Mutating a nanobody against a MafI family immunity protein

The target was a MafI family immunity protein from Bacillota.

Target sequence, possibly a single domain: MNMDIILDIAKRIKLPTKDIELIGEYLEYREWGIAFEVLCSAIEYDKIQISLVDYSEIKQIGEYMEMDKELWEVFKI

Starting nanobody, numbered sequentially along the chain: QVQLQESGGGLVQSGGSLRLSCAASRNISSLFIIGWYRQAPGNQRELVASISRRGYASYVDSVKGRFTISRDIAENTVYLQMNSLNPEDTAVYYCKGTDRRRGDLDEYWGKGTQVTVSS

In silico complex, binder last:
């Protein structure tokens, strides 16, 4: 799985600019877990509207990296 | 507003250890990410290690296995344990806090603490 998808999703769902920049920084250091946490935390905190397709992709990434499912299960679809 | 104060820097011989501390003026459990950056003369400031609110620690490759980031919520402090130091670790080390605000991120920096590793 190519972790640049975390940044692609962030841009597609229009996260705030500073969140997109922070995700990009962590991906450059290959710190994929924190990059994913930035994505999920931004969605939750700013209540960003996402589609079922977006949710499914985020869930797949989180499961692939074996991260805490609470990171994405708090989203309201 | 958050004030961050680093301490624990100094002179150490190659192979030695140091523990840096970053004391925060506000409850650190409320900060989204706290991290350590370093800057050697003539270089850009670079990431060293981070710890998220959920406790996920991350490290750049050059320090993995040698450095450990941790936090003590009761003492309101984040630590960087640095082992097996070498002269390339010589830098000013800065603590950075990141907090969420609606649609934005606030960033806070400490003043830095010098770490010098002699050969």
């Amino acid at each position: 799985m190519n972790m640049d998808i975390i940044l692609d999703i962030a841009k597609r769902i229009k996260l705030p600019t500073k969140d997109i920049e922070l995700i990009g920084e962590y991906l450059e250091y290959r710190e994929w877990g924190i990059a994913f946490e930035v994505l999920c935390s931004a969605i939750e905190y700013d209540k960003i509207q996402i589609s079922l397709v977006d949710y499914s992709e985020i869930k797949q990434i989180g499961e692939y990296m074996e991260m805490d499912k609470e990171l994405w299960e708090v989203f309201k679809i | 507003q958050v004030q961050l104060q680093e301490s624990g820097g100094g002179l150490v011989q190659s192979g030695g250890s140091l523990r840096l501390s970053c004391a925060a003026s506000r409850n650190i459990s409320s900060l989204f990410i706290i991290g350590w950056y370093r800057q050697a003369p003539g270089n850009q400031r670079e990431l060293v290690a981070s710890i998220s609110r959920r406790g996920y620690a991350s490290y750049v490759d050059s320090v993995k296995g040698r450095f450990t980031i941790s936090r003590d919520i009761a003492e309101n402090t984040v630590y960087l344990q640095m082992n097996s130091l070498n002269p390339e670790d010589t830098a000013v080390y800065y603590c950075k806090g990141t907090d969420r605000r609606r649609g934005d991120l606030d960033e806070y920096w400490g003043k830095g603490t010098q770490v010098t590793v002699s050969s």

All structures and binding effects described here were predicted by computation, and none was measured.

The first variant carried S58A in CDR2, where the binder's serine lay against target Glu31 and Ile34. It was a better predicted binder and became the parent. Alanine kept both neighbors and added target Tyr26, suggesting that a small nonpolar group suited this partly hydrophobic spot.

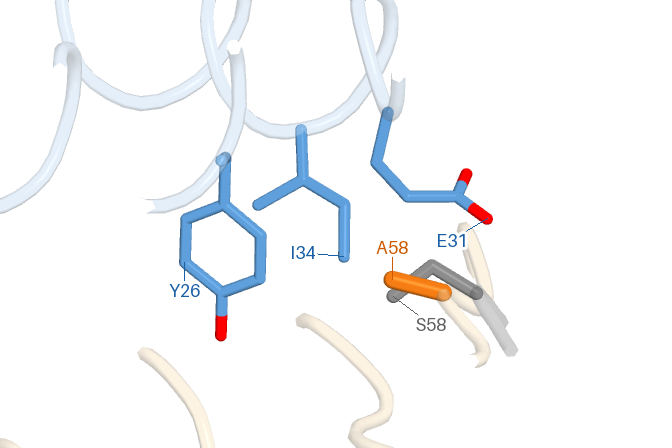
S58A beside target Tyr26, Glu31 and Ile34, with the old side chain gray, the new one orange and target residues blue. Each close-up shows one of several predicted models, with close polar atoms joined by dashes; the discussion ignores those that don't recur across predictions.

I33V shortened a CDR1 isoleucine that rested on target Tyr26. The mutation was predicted to be very harmful. Valine hardly reached the ring, so the missing carbon probably supplied important hydrophobic contact.

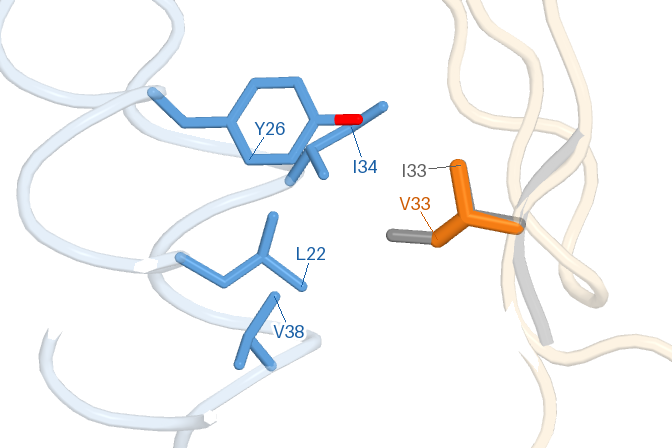
I33V with target Leu22, Tyr26, Ile34 and Val38.

S52T+R101K changed a CDR2 serine hydrogen-bonded to target Glu37 and a CDR3 arginine that only brushed the target. The pair came out behind in the prediction. Thr52 kept the bond and pressed against target Ile34, but the framework lost its salt bridges to target Arg30 and Glu31. The added methyl may have shifted the binder.

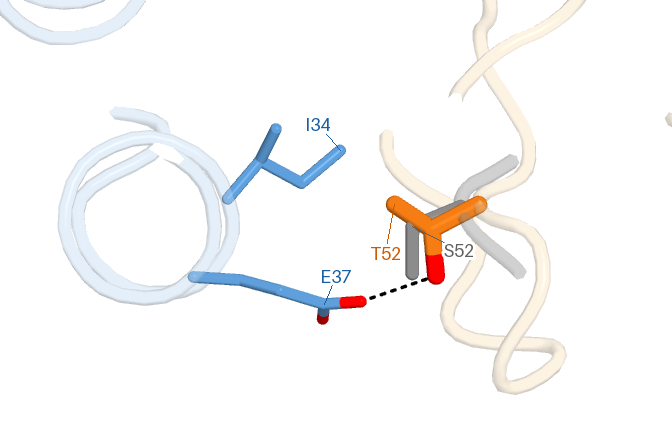
S52T with target Ile34 and Glu37.

In L31F+Y56R+D104G+L105I, binder Leu31 had no stable contact, Tyr56 met target Met67 and the Asp68 backbone, Asp104 paired with target Lys18, and Leu105 touched Lys18, Asp19 and Leu22. This variant came out ahead in the prediction and became the parent. Arg56 lay along target Gly33, Ile34 and Met67 and formed a salt bridge with Glu37. Ile105 retained Lys18 and Leu22, while Phe31 and Gly104 touched little. Positive charge plausibly suited the acidic surface, although no mutation was tested alone.

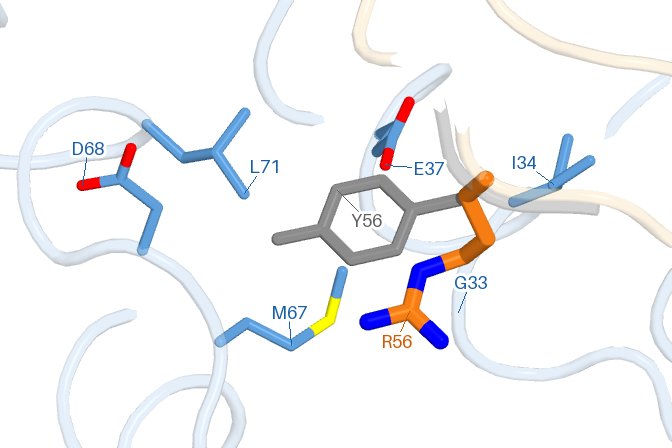
Y56R with target Gly33, Ile34, Glu37, Met67, Asp68 and Leu71.

R54W+R100L replaced binder arginines that formed salt bridges with target Asp68 and Asp19, respectively. The result was a much poorer predicted binder. Both replacements kept some packing, but the bridges and the hydrogen bond from Arg100 to target Ser41 vanished. Hydrophobic contact apparently could not replace them.

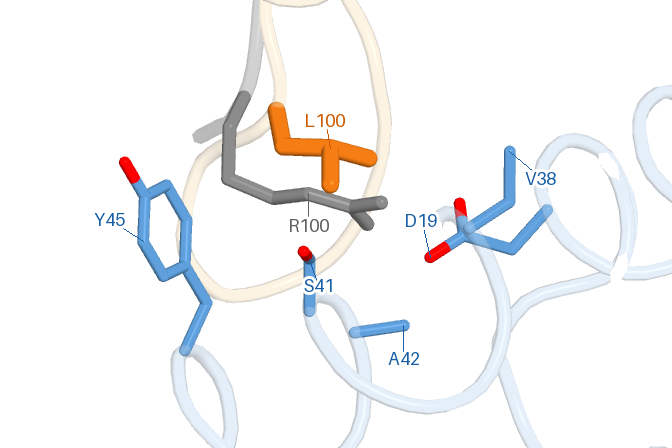
R100L with target Asp19, Val38, Ser41, Ala42 and Tyr45.

T98Y enlarged a CDR3 residue that grazed target Leu22. It was predicted to make little difference and was not kept. Tyrosine settled against Leu22, but framework contacts with target Glu25 and Tyr29 diminished, perhaps cancelling the gain.

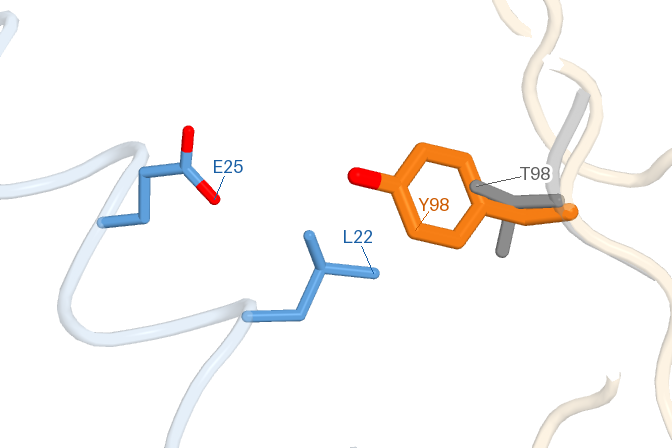
T98Y with target Leu22 and Glu25.

R101K was then tried alone, at the fringe of target Tyr45 and Asp46. It was predicted to be harmless but offered no gain, and the parent stayed. Lysine was equally peripheral, which pointed to S52T as the likelier cause of the earlier setback.

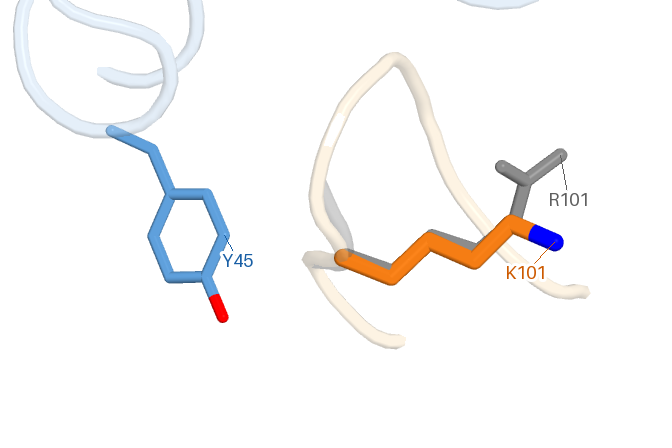
R101K beside target Tyr45.

F32D+A58G+Y59E+G104P altered binder Phe32, which covered target Glu37, Val38 and Ser41, and Ala58, beside Tyr26, Glu31 and Ile34. Binder Tyr59 bonded to Glu31 through its backbone, and Gly104 made only glancing contact. The combination was predicted to be harmful. Asp32 hydrogen-bonded to Ser41 and Glu59 kept the backbone bond, but Gly58 lost its packing. Reduced nonpolar contact and extra negative charge near target carboxylates may both have mattered.

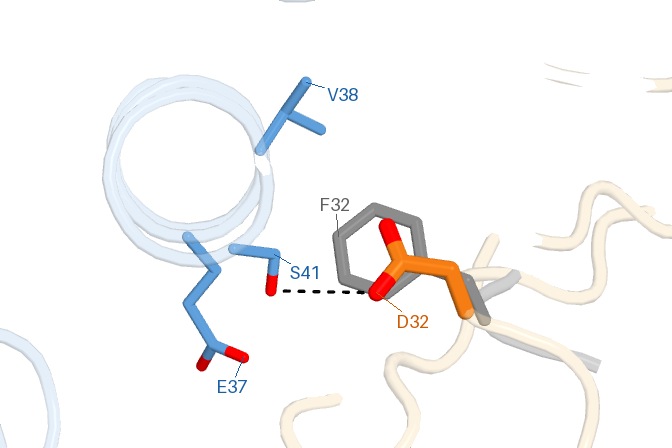
F32D with target Glu37, Val38 and Ser41.

S50T+A58I enlarged two small CDR2 residues beside target Tyr26, to which Ser50 was hydrogen-bonded. The variant fell far behind in the prediction. Thr50 lost that bond, Ile58 gained no new partner, and the backbone bond from binder Tyr59 to target Glu31 disappeared. There seemed to be little room for branched side chains here.

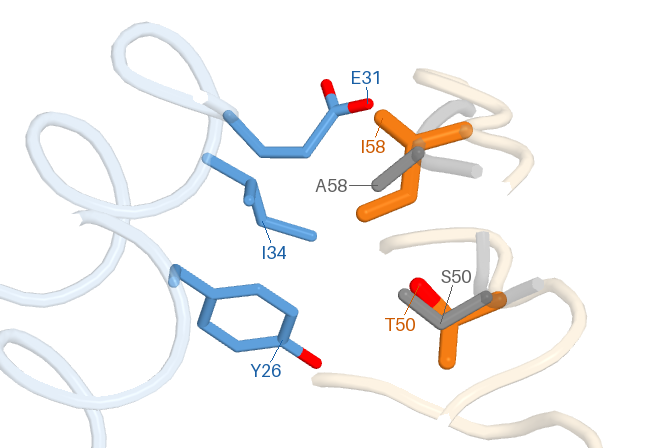
S50T+A58I with target Tyr26, Glu31 and Ile34.

S50L+R100M+R101E+I105E changed the same binder serine, the arginine paired with target Asp19, the peripheral Arg101, and the isoleucine against target Lys18 and Leu22. It was a far poorer predicted binder. Leu50 touched Tyr26 without a hydrogen bond, Met100 held only target Tyr45, and Glu105 lost steady contact. A backbone bond from Glu101 to Lys18 apparently could not offset these losses.

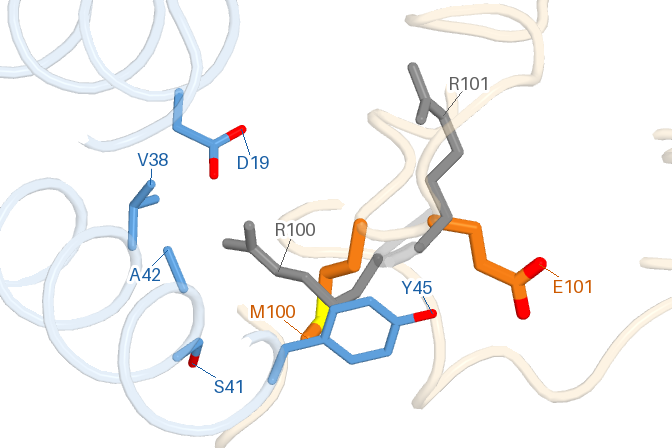
R100M+R101E with target Asp19, Val38, Ser41, Ala42 and Tyr45.

F32Y+S52F+R54K+R100K altered binder residues touching target Val38, Glu37, Asp68 and Asp19, respectively. These mutations were predicted to be very harmful together. Tyr32 bonded to the Val38 backbone, and Lys100 paired with target Asp19 and Asp46. However, Phe52 could not hydrogen-bond to Glu37, Lys54 lost Asp68, and Lys100 lost Ser41. Preserving charge was seemingly not enough to preserve the polar network.

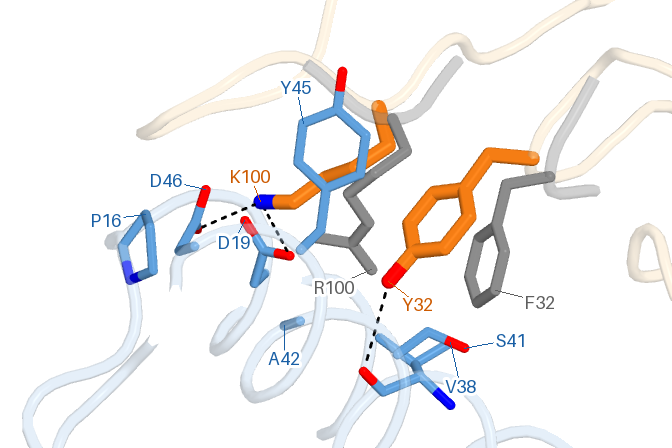
F32Y+R100K with target residues including Asp19, Val38, Ser41, Tyr45 and Asp46.

F32L+A57L changed the CDR1 ring over target Glu37, Val38 and Ser41, and a CDR2 alanine that skimmed Glu31 and Ile34. The pair was predicted to be helpful and became the parent. Neither leucine made much contact, but binder Ile33 and Ser52 now lay against target Ile34. Any benefit was probably indirect, and could not be assigned to either mutation.

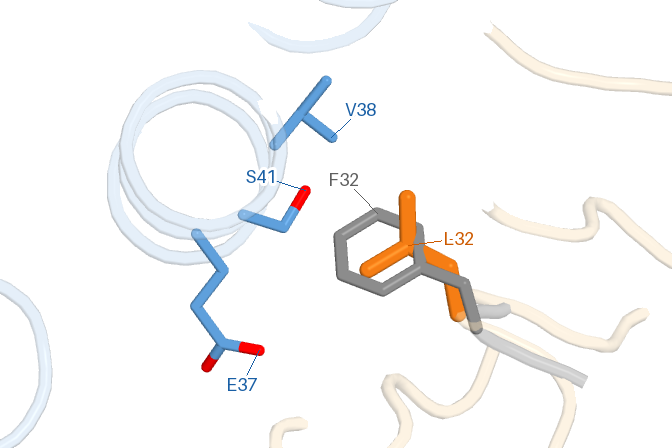
F32L with target Glu37, Val38 and Ser41.

R102S+I105R replaced a CDR3 arginine at the edge of target Tyr45 and Asp46, and the isoleucine against Lys18 and Leu22. This variant came out far behind in the prediction. Arg105 formed a salt bridge with target Asp19, but binder Arg100 lost its hydrogen bonds to Val38 and Ser41, and Arg56 lost its bridge to Glu37. The new pairing may have displaced more useful ones.

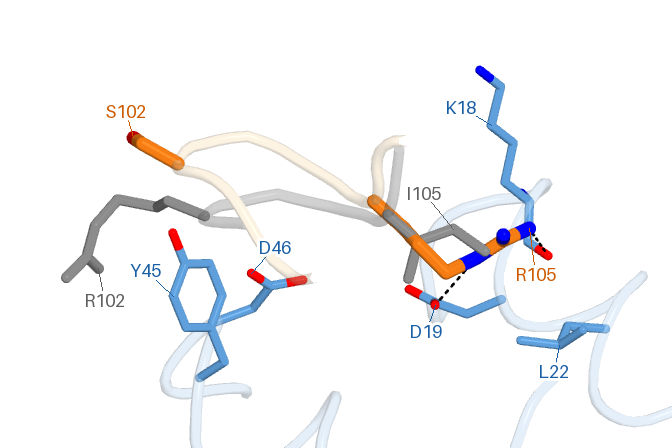
R102S+I105R with target Lys18, Asp19, Leu22, Tyr45 and Asp46.

I33L+S50W+R56I+I105K changed two binder residues on target Tyr26, the arginine paired with Glu37, and the isoleucine on Leu22. The set was predicted to be severely harmful. No reliable binding arrangement emerged, so contacts could not explain the result, though tryptophan may have been too bulky for position 50.

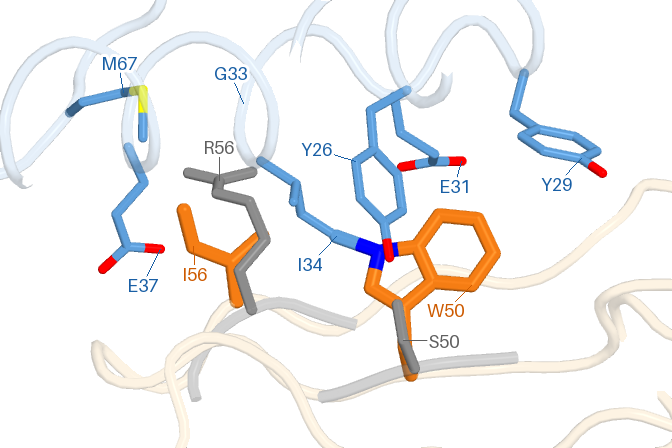
S50W+R56I with target residues including Tyr26, Ile34, Glu37 and Met67.

R54Y+R56Y+A58P+G103P replaced the CDR2 arginines paired with target Asp68 and Glu37, the alanine beside Tyr26, and a CDR3 glycine whose backbone bonded to Asp46. A much poorer predicted binder resulted. Tyr54 and Pro103 found packing partners, but Tyr56 and Pro58 had no lasting contact, and binder Arg100 lost target Asp19. Lost charge and proline's backbone restrictions were both plausible causes.

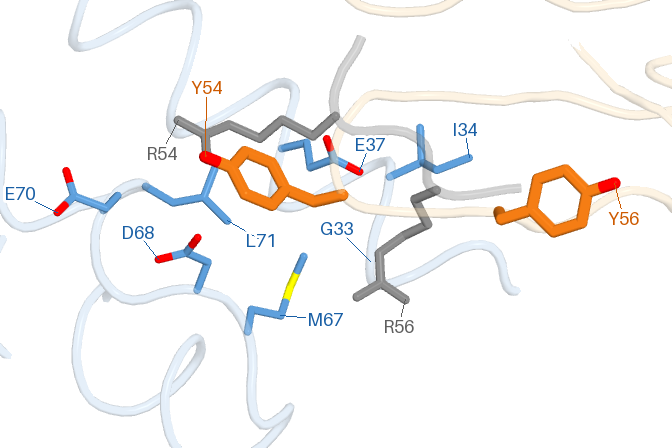
R54Y+R56Y with target residues including Ile34, Glu37, Met67, Asp68 and Leu71.

L32V+S52T+R101A+I105F combined changes at two lightly engaged binder positions, 32 and 101, with changes to the serine bonded to target Glu37 and the isoleucine on Lys18 and Leu22. The prediction put it far behind. Val32 reached target Ser41 and Tyr45, and Phe105 reached Val38 and Ala42, yet binder Ile33 lost target Ile34 and Arg56 lost its Glu37 bridge. The added bulk at 52 and 105 may have unseated these contacts.

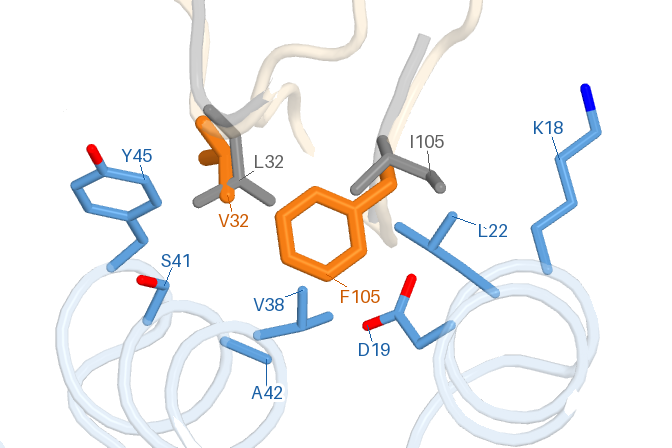
L32V+I105F with target residues including Leu22, Val38, Ser41, Ala42 and Tyr45.

R54K+G103N+G104N+I105E changed the binder's partner for target Asp68 and a CDR3 stretch that reached Asp46, Lys18 and Leu22. It was predicted to be very harmful. Lys54 again failed to pair with Asp68, and all the new CDR3 residues lacked stable contact. The glycines may have permitted a loop shape that asparagine did not favor.

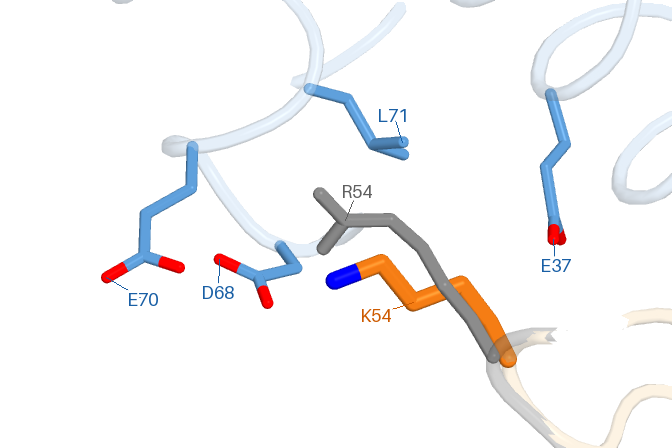
R54K with target Glu37, Asp68, Glu70 and Leu71.

I33L+R56K+A58V+R100Y altered two binder residues against target Tyr26 and the arginines paired with Glu37 and Asp19. This was a far poorer predicted binder. Leu33 and Val58 kept their neighbors, but Lys56 switched to target Glu31, and Tyr100 exchanged its salt bridge for backbone hydrogen bonding. Binder Ser52 also lost its bond to Glu37, so weakened pairing with the target's acids was a likely cause.

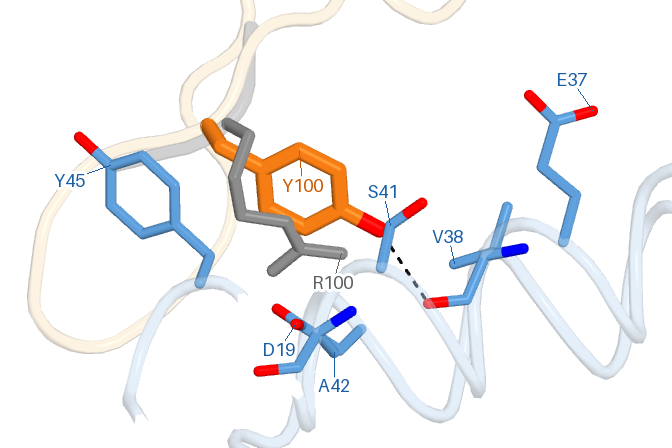
R100Y with target Asp19, Glu37, Val38, Ser41, Ala42 and Tyr45.

The best design carried L31F+F32L+Y56R+A57L+S58A+D104G+L105I. It was a far better predicted binder than the starting nanobody, and its interface was modelled with confidence.

Final sequence: QVQLQESGGGLVQSGGSLRLSCAASRNISSFLIIGWYRQAPGNQRELVASISRRGRLAYVDSVKGRFTISRDIAENTVYLQMNSLNPEDTAVYYCKGTDRRRGGIDEYWGKGTQVTVSS

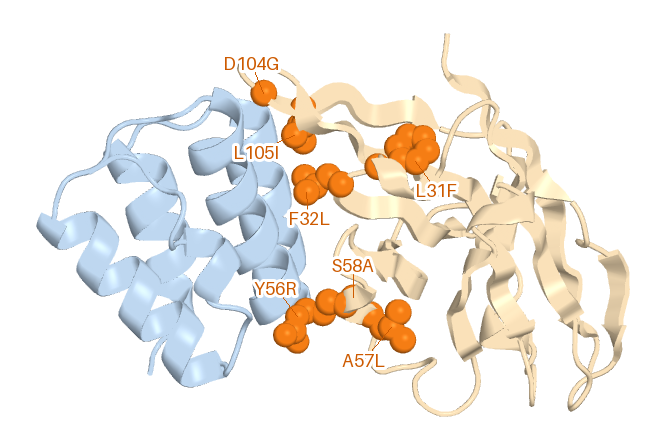
The final complex, with the target pale blue, the binder pale orange and side chains that differ from the start as orange spheres.

For this target, the predictions favored arginines at binder positions 54, 56 and 100, paired with target Asp68, Glu37 and Asp19. Around target Tyr26 and Ile34 they favored a close fit, with isoleucine at 33, alanine at 58, and serines at 50 and 52 hydrogen-bonding to Tyr26 and Glu37. In CDR3 they favored glycines at 103 and 104 and an aliphatic side chain at 105, against target Lys18 and Leu22. Framework Tyr37, Leu47, Val60 and Asp61, which were never varied, met target Glu25, Tyr26, Tyr29 and Arg30.

The predictions disfavored shortening binder Ile33, enlarging 50, 52 or 58, putting charge at 105, and replacing the pairing arginines, even with lysine. Apart from the result at 33, these cautions came from combined mutations and were less certain for any single position.